Researcher: The target is a carrier domain-containing protein from Pseudovibrio: MTYSQAIRSFICDELTTDVSADEIPEDYDLLASGVLDSLALVRLIAWLGETFSLPINEMDLAPEDFLSVKAIDDFILKHEQKAVA

The starting antibody Fv, numbered sequentially along each chain, is: VH: EVQLQESGPSLVKPSQTLSLTCSVTGDSITSVAWSWIRKFPGNKLEYMGYILPNGIAYYHPSLKSRISITRDTSKNQYYLQLNSVTTEDTATYYCARIDLAYWGQGTSVTVSS VL: DIVLTQSPATLSVTPGDSVSLSCRASQSVSDDLHWYQQKSHESPRLLIKYASTLLSGIPSRFSGSGSGTDFTLSINSVETEDFGMYFCQQSHKGYATFGGGTKLEIK

Here is the predicted structure of the unmutated complex.
């Protein structure tokens, strides 16, 4: 995983106060746990677009892309490769 | 083709700040993230940190109190600052794209009195 | 951090020999293990990503295998251009970490 530090920092700074960034397992289900509700998802998508220069308005986005730290990292890497190819 | 080039001093005195520049051509530094890596005498490689397209940087915990990575988008350059250096910071410093598939040629830095 | 241990430290071979270089991780890295070649006065060159995927332009005599903690880079019929340092690198967890390297040298 390339961006787990940035993703964990965002989750702990913006989405929850209950867990430190170092303690979130990479496969922890962010949707099922309630960390990532409707508002949090909007915040996450906006953050991804700005932080990683992703063309979010042109992307086919689904909640499944954001289920965990690992899923979010995979999403960034997948679309980053398209942007630099 | 993406190309990276490190520049900066080859000799720095202990307790001073090491400052290096990476000049990037063939891609914008705002399109992806960019890294600094160093190789110590004896061939030990250490990943130092990266800077994101939005300018926010993330650092290895062992360096977090001493390291800063910044950029100038108008020059398409990003920078390394390492504070309070010791002889243990003597290394070849590389800049690299985040996927570690494109590296600069490296710049040798010696920390000595 | 995940520690990568490479062995042997040095391999001395004659062109035409086949060799295997080992990389062992302190904990599972799944397939998130990559191999680099570095010749004197050059930057690292990525050879293999994700344990076994050979990059475009890299000769087919190079191959990678393994998963979890035990990984191998193989070179079938070493050529004179292959001498140099070889590093493994993990991208599984935390910041990238590198093995200590294996020097492949002419006998």
């Amino acid at each position: 995983m390339t961006y787990s530090q940035a993703i964990r920092s965002f989750i702990c700074d913006e989405l929850t106060t209950d867990v430190s960034a170092d303690e979130i397992p990479e496969d922890y289900d962010l949707l099922a746990s309630g960390v990532l509700d409707s508002l949090a998802l909007v915040r996450l998508i906006a953050w991804l677009g700005e932080t990683f220069s992703l063309p979010i308005n042109e992307m086919d986005l689904a909640p499944e892309d954001f289920l965990s730290v690992k899923a979010i990292d995979d999403f960034i890497l997948k679309h980053e490769q398209k942007a630099v190819a | 083709e993406v190309q990276l080039q490190e520049s900066g001093p080859s000799l720095v005195k202990p307790s001073q700040t090491l400052s290096l520049t990476c000049s990037v051509t063939g891609d914008s530094i705002t399109s992806v993230a960019w890294s600094w890596i160093r190789k110590f005498p004896g061939n030990k490689l250490e990943y130092m940190g990266y800077i994101l397209p939005n300018g926010i940087a993330y650092y290895h915990p062992s360096l977090k109190s001493r390291i800063s990575i910044t950029r100038d988008t108008s020059k398409n350059q990003y920078y390394l600052q390492l504070n309070s250096v010791t002889t243990e910071d003597t290394a070849t410093y590389y800049c690299a794209r985040i996927d570690l598939a494109y590296w600069g040629q490296g710049t040798s830095v010696t920390v000595s009195s | 951090d995940i520690v990568l241990t490479q062995s042997p430290a040095t391999l001395s071979v004659t062109p035409g020999d086949s060799v295997s270089l080992s990389c062992r991780a302190s904990q599972s890295v799944s397939d998130d293990l990559h191999w680099y070649q570095q010749k004197s006065h050059e930057s690292p060159r990525l050879l293999i990503k994700y344990a076994s995927t050979l990059l475009s332009g890299i000769p087919s005599r190079f191959s990678g295998s393994g998963s979890g903690t035990d990984f191998t880079l193989s070179i079938n019929s070493v050529e004179t251009e292959d001498f140099g340092m070889y590093f493994c690198q993990q991208s599984h967890k935390g910041y990238a970490t590198f093995g200590g390297g294996t020097k492949l040298e002419i006998k």

Modeller: All structures and binding outcomes here come from computational prediction, not measurement.

Researcher: The first trial is VH N54H, in CDR-H2. What happens?

Modeller: Predicted affinity decreases. The asparagine rests against target T51 and hydrogen-bonds to it, including backbone to backbone. With histidine, the prediction cannot place the binder reliably, so poor room for the ring is only a guess.

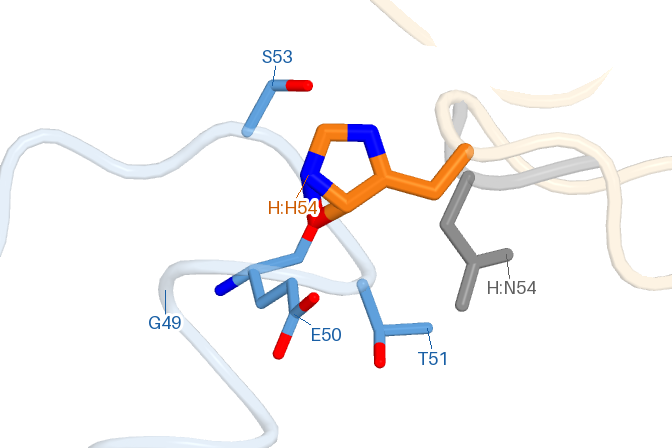
VH N54H near target E50, T51 and S53, with the old side chain gray, the new one orange and target residues blue. Only one of the repeated predictions is pictured each time, with dashes for its possible hydrogen bonds; the text follows the consensus of the predictions, so the two can differ.

Researcher: What about VH D27G, in CDR-H1?

Modeller: Predicted affinity is essentially unchanged. The aspartate only grazes target V84 and glycine makes no lasting contact, so there seems little to lose. The starting design remains the incumbent.

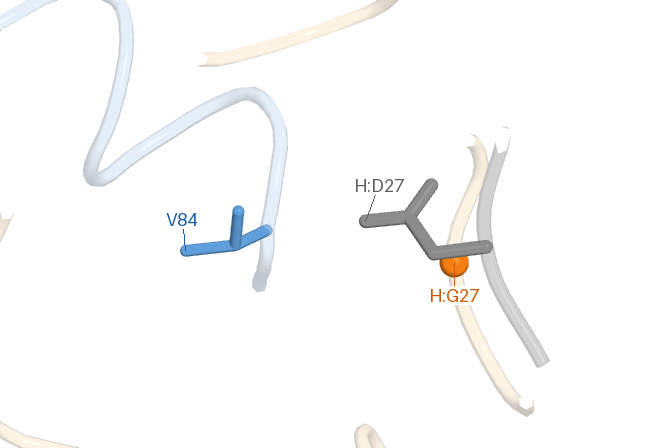
VH D27G beside target V84.

Researcher: And VL Y95H, in CDR-L3?

Modeller: It comes out about level in the prediction, and tyrosine stays. Its ring lies against target Q5, a contact histidine fails to hold but which apparently contributes little.

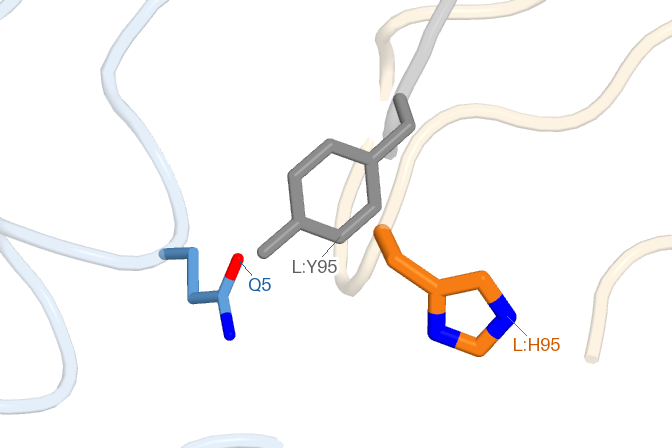
VL Y95H beside target Q5.

Researcher: How does VH S31L/N54G with VL G94A fare?

Modeller: It is predicted to bind more tightly and becomes the incumbent. VH G54 gives up the side-chain contacts with target T51 but keeps the backbone hydrogen bond. VH L31 just brushes target F52, as serine did. VL A94 turns a glancing contact into a backbone hydrogen bond with target M1, and VL K93 gains a salt bridge to target E26. This trial alone cannot apportion the credit.

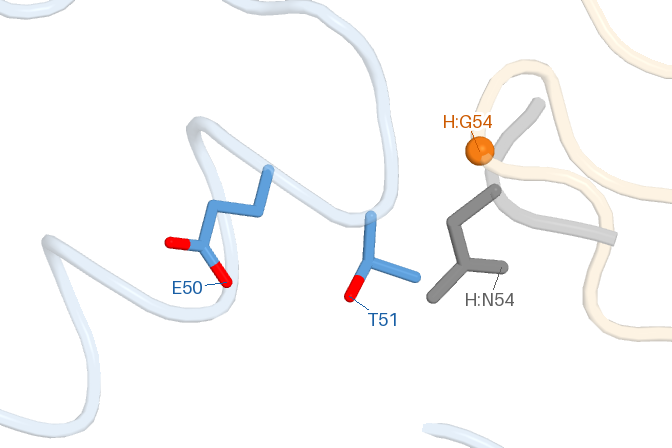
VH N54G beside target E50 and T51.

Researcher: Next is VH P53Q with VL K93Y.

Modeller: Predicted affinity increases, and both are carried forward. VH Q53 keeps proline's contact with target F52, while its amide adds hydrogen bonds to target Y3 and E80. VL Y93 gives up the salt bridge and only skims target S4.

The binder also shifts. VH Y50 leaves target Y3 and bonds to the target A6 backbone, the VH Y59 backbone bonds to target Q5, and VL D32 bonds to the target M1 backbone as VL H92 and A94 release it. The new bonds may outweigh the losses, but neither mutation is isolated.

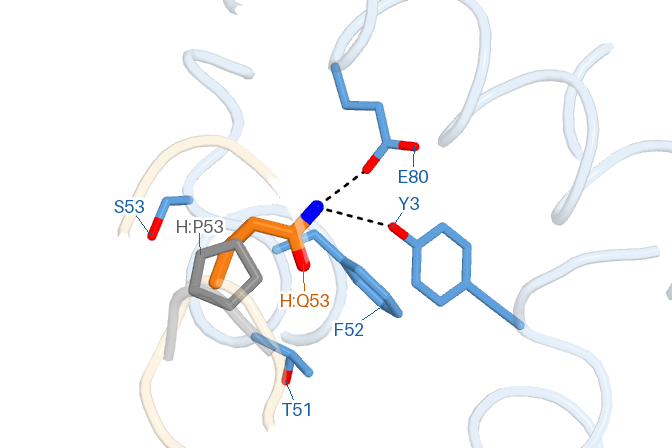
VH P53Q among target Y3, T51, F52, S53 and E80.

Researcher: What does VH Y50N/Y58S with VL S91F do?

Modeller: Predicted affinity is far lower, so the incumbent stands. Both VH tyrosines lie against target Q5 and engage A6, whereas N50 has no stable contact and S58 scarcely reaches Q5. VL F91 loses the serine's hydrogen bonds to the target M1 backbone, and the binder moves. Stripping broad rings from the helix and crowding the N-terminus could each be costly.

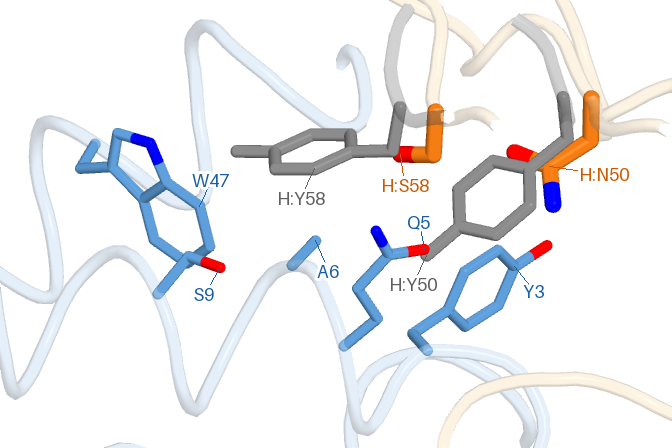
VH Y50N/Y58S near target Y3, Q5, A6, S9 and W47.

Researcher: And VL Y50D, in CDR-L2?

Modeller: The prediction shows no real change, and the mutation is not kept. Tyrosine makes only faint contact with target M1 and T2, and aspartate has no consistent partner, suggesting a peripheral position. Elsewhere, VH D27 picks up target K82 and A83 while VH L31 loses A83.

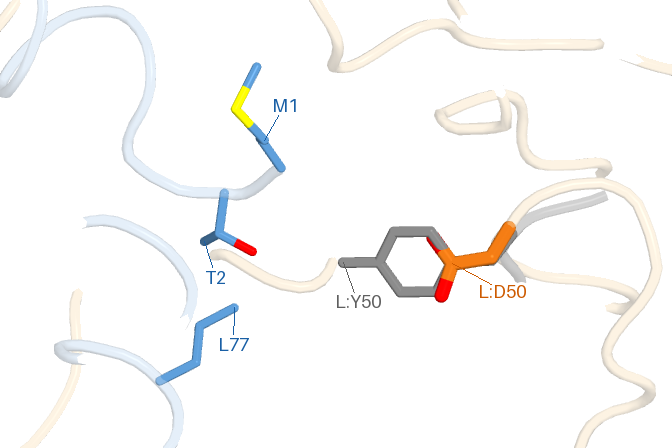
VL Y50D near target M1, T2 and L77.

Researcher: What happens with VH A33L, in CDR-H1?

Modeller: It comes out behind in the prediction. Alanine sits against target Y3, but leucine holds no contact and the binder shifts, separating VH V32 from target E80 and VH Y50 from the target A6 backbone. New bonds to target Q5 do not compensate. Leucine is probably too large for the space by Y3.

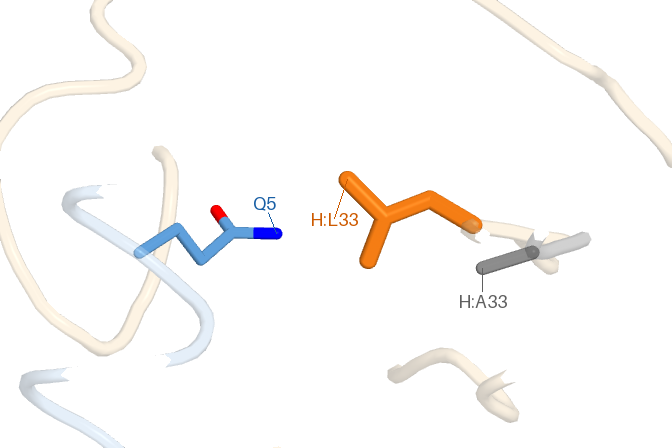
VH A33L with target Q5, the old binder overlaid on the new pose.

Researcher: How about VL D32W, in CDR-L1?

Modeller: That is predicted to destabilize the complex. Aspartate bonds to the target M1 backbone, though it sits near the like-charged target E26. Tryptophan bonds to E26 and leans on target M1 and K70, but the M1 hydrogen bond goes, as does one from the VL H92 backbone to target S4. Those bonds seem worth more than relieving the repulsion.

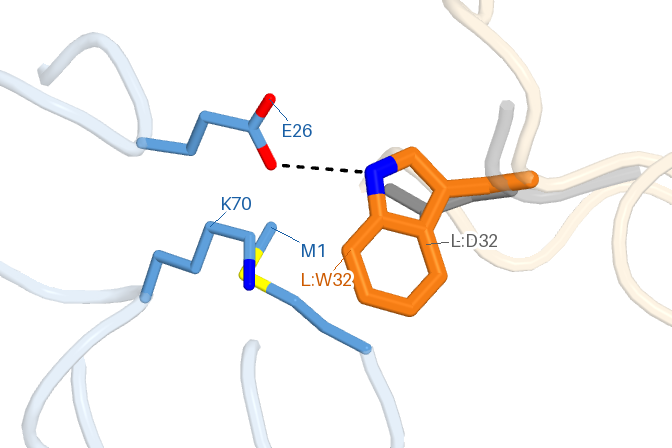
VL D32W among target M1, E26 and K70.

Researcher: Now VH L52I with VL D32R/S91R.

Modeller: This one is predicted to bind much more weakly and is dropped. VH I52 meets target Y3, T51 and F52 just as leucine does. VL R32 loses the hydrogen bond to target M1 and brings positive charge close to target K70. VL R91 keeps the backbone pairing with M1 but loses serine's side-chain bond. Bonds to target A6 and S4 also disappear. The arginines look the likelier cause, though nothing here clears the isoleucine.

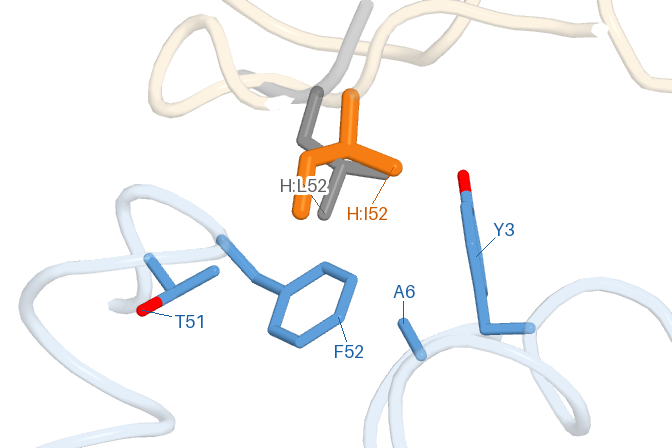
VH L52I among target Y3, A6, T51 and F52.

Researcher: What about VH V32I?

Modeller: Predicted affinity holds steady, so valine stays. Both branched side chains rest against target E80, and the extra carbon finds no new partner.

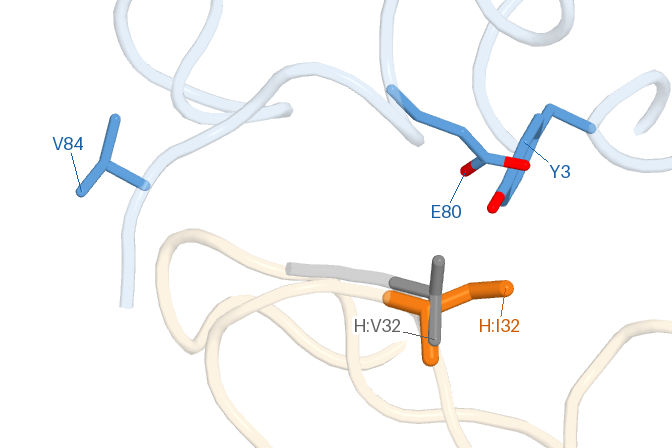
VH V32I near target Y3, E80 and V84.

Researcher: And VL S91D, in CDR-L3?

Modeller: It is predicted to stabilize the complex, giving a new incumbent. Aspartate preserves serine's hydrogen bonds to the target M1 backbone and fits more closely against that residue. A short carboxylate may suit the positively charged amino terminus, assuming the real chain begins there. Farther away, VH D27 gains target A83, VH L31 moves to target Q81, and VL A94 leaves target Q5.

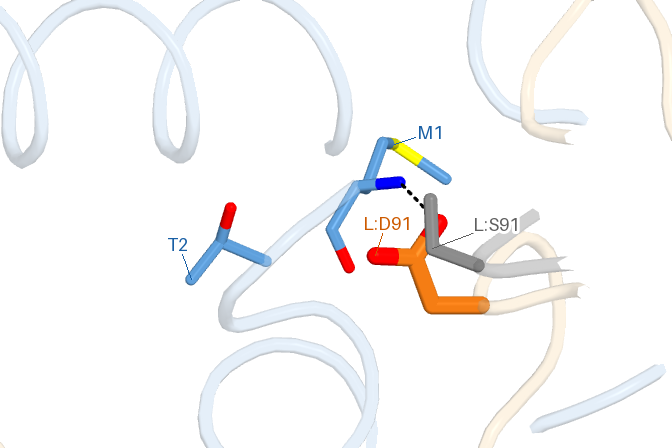
VL S91D beside target M1 and T2.

Researcher: What does VH G54N, restoring the original residue, do?

Modeller: Predicted affinity is lower, and glycine stays. Asparagine keeps the backbone bond to target T51 and adds side-chain contact, yet VL S30 loses its bond to target E26, and VL Y93 and A94 let go of target D22. Given the histidine result too, this turn may prefer glycine's flexibility and small size, though the local contacts do not explain those distant losses.

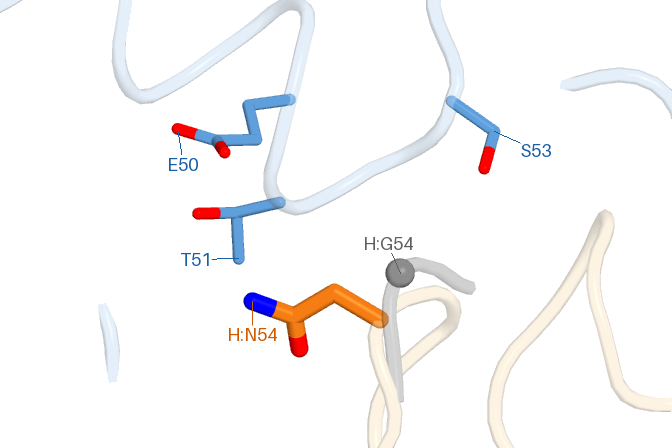
VH G54N near target E50, T51 and S53.

Researcher: How does VL Y50S/D91E/Y93H compare?

Modeller: It falls behind the incumbent in the prediction. VL E91 still pairs with the target M1 backbone but loses aspartate's side-chain bond, perhaps by being too long. VL H93 keeps the backbone bond to target S4 without tyrosine's contact with target D22, and VL S50 sheds slight contacts with target T2 and L77. A salt bridge from VH D99 to target K82 also goes. No single mutation can be blamed.

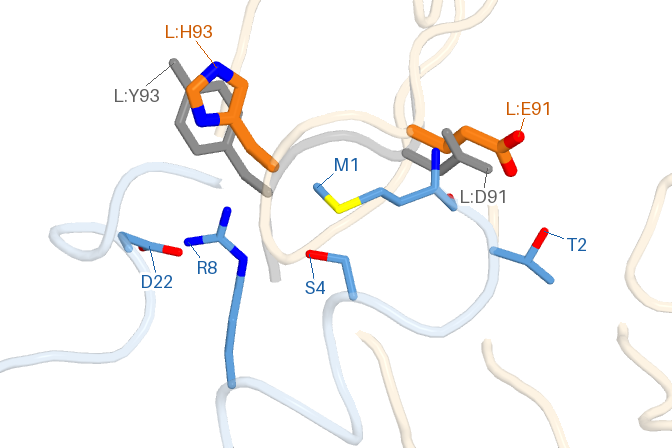
VL D91E/Y93H near target M1, T2, S4, R8 and D22.

Researcher: And VH A33G?

Modeller: It comes out ahead in the prediction and is kept. Glycine has only a light touch on target Y3, where alanine presses against it. VH L31 trades target Q81 for V84, and VH D27 leaves target A83. The contacts offer no clear explanation, but together with the leucine result, this suggests Y3 needs room.

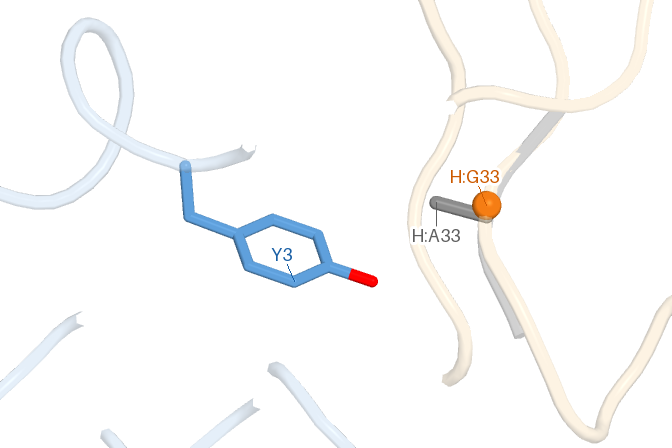
VH A33G beside target Y3.

Researcher: Which design is best overall?

Modeller: The one carrying VH S31L/A33G/P53Q/N54G and VL S91D/K93Y/G94A. Its predicted affinity is far higher than the start's, and its interface is modelled with confidence: VH: EVQLQESGPSLVKPSQTLSLTCSVTGDSITLVGWSWIRKFPGNKLEYMGYILQGGIAYYHPSLKSRISITRDTSKNQYYLQLNSVTTEDTATYYCARIDLAYWGQGTSVTVSS VL: DIVLTQSPATLSVTPGDSVSLSCRASQSVSDDLHWYQQKSHESPRLLIKYASTLLSGIPSRFSGSGSGTDFTLSINSVETEDFGMYFCQQDHYAYATFGGGTKLEIK

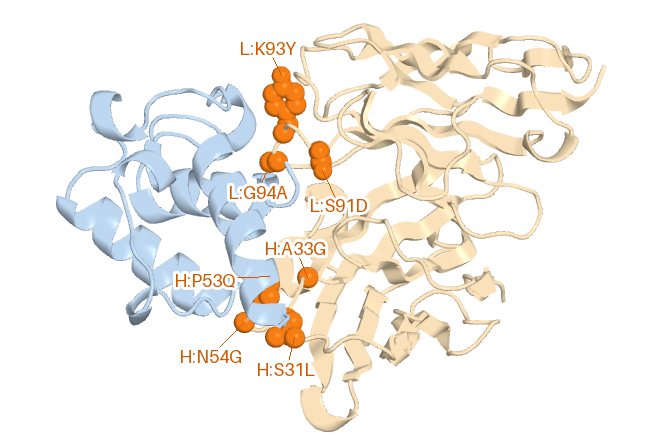
The final complex, with the target pale blue, the binder pale orange and side chains that differ from the start as orange spheres.

Researcher: What does this target want from a binder?

Modeller: The predictions favor short, acidic hydrogen-bond acceptors at VL 32 and 91, holding the target M1 backbone, while VL 92 to 94 offer backbone bonds to target S4, R8 and D22. Hydrophobic VH L52 and I98 meet target Y3, and L52 also covers target T51 and F52. Glycine is favored at VH 33 and 54.

The best design also has an amide at VH 53 reaching target E80, and tyrosines at VH 50 and 58 along the helix at target A6, though these are only tested in combinations. VH 27 and 32 and VL 50 and 95 tolerate the substitutions tried.

The predictions argue against bulk at VH 33 and 54 or VL 32 and, less certainly, against long or positive side chains at VL 91 and shrinking those VH tyrosines.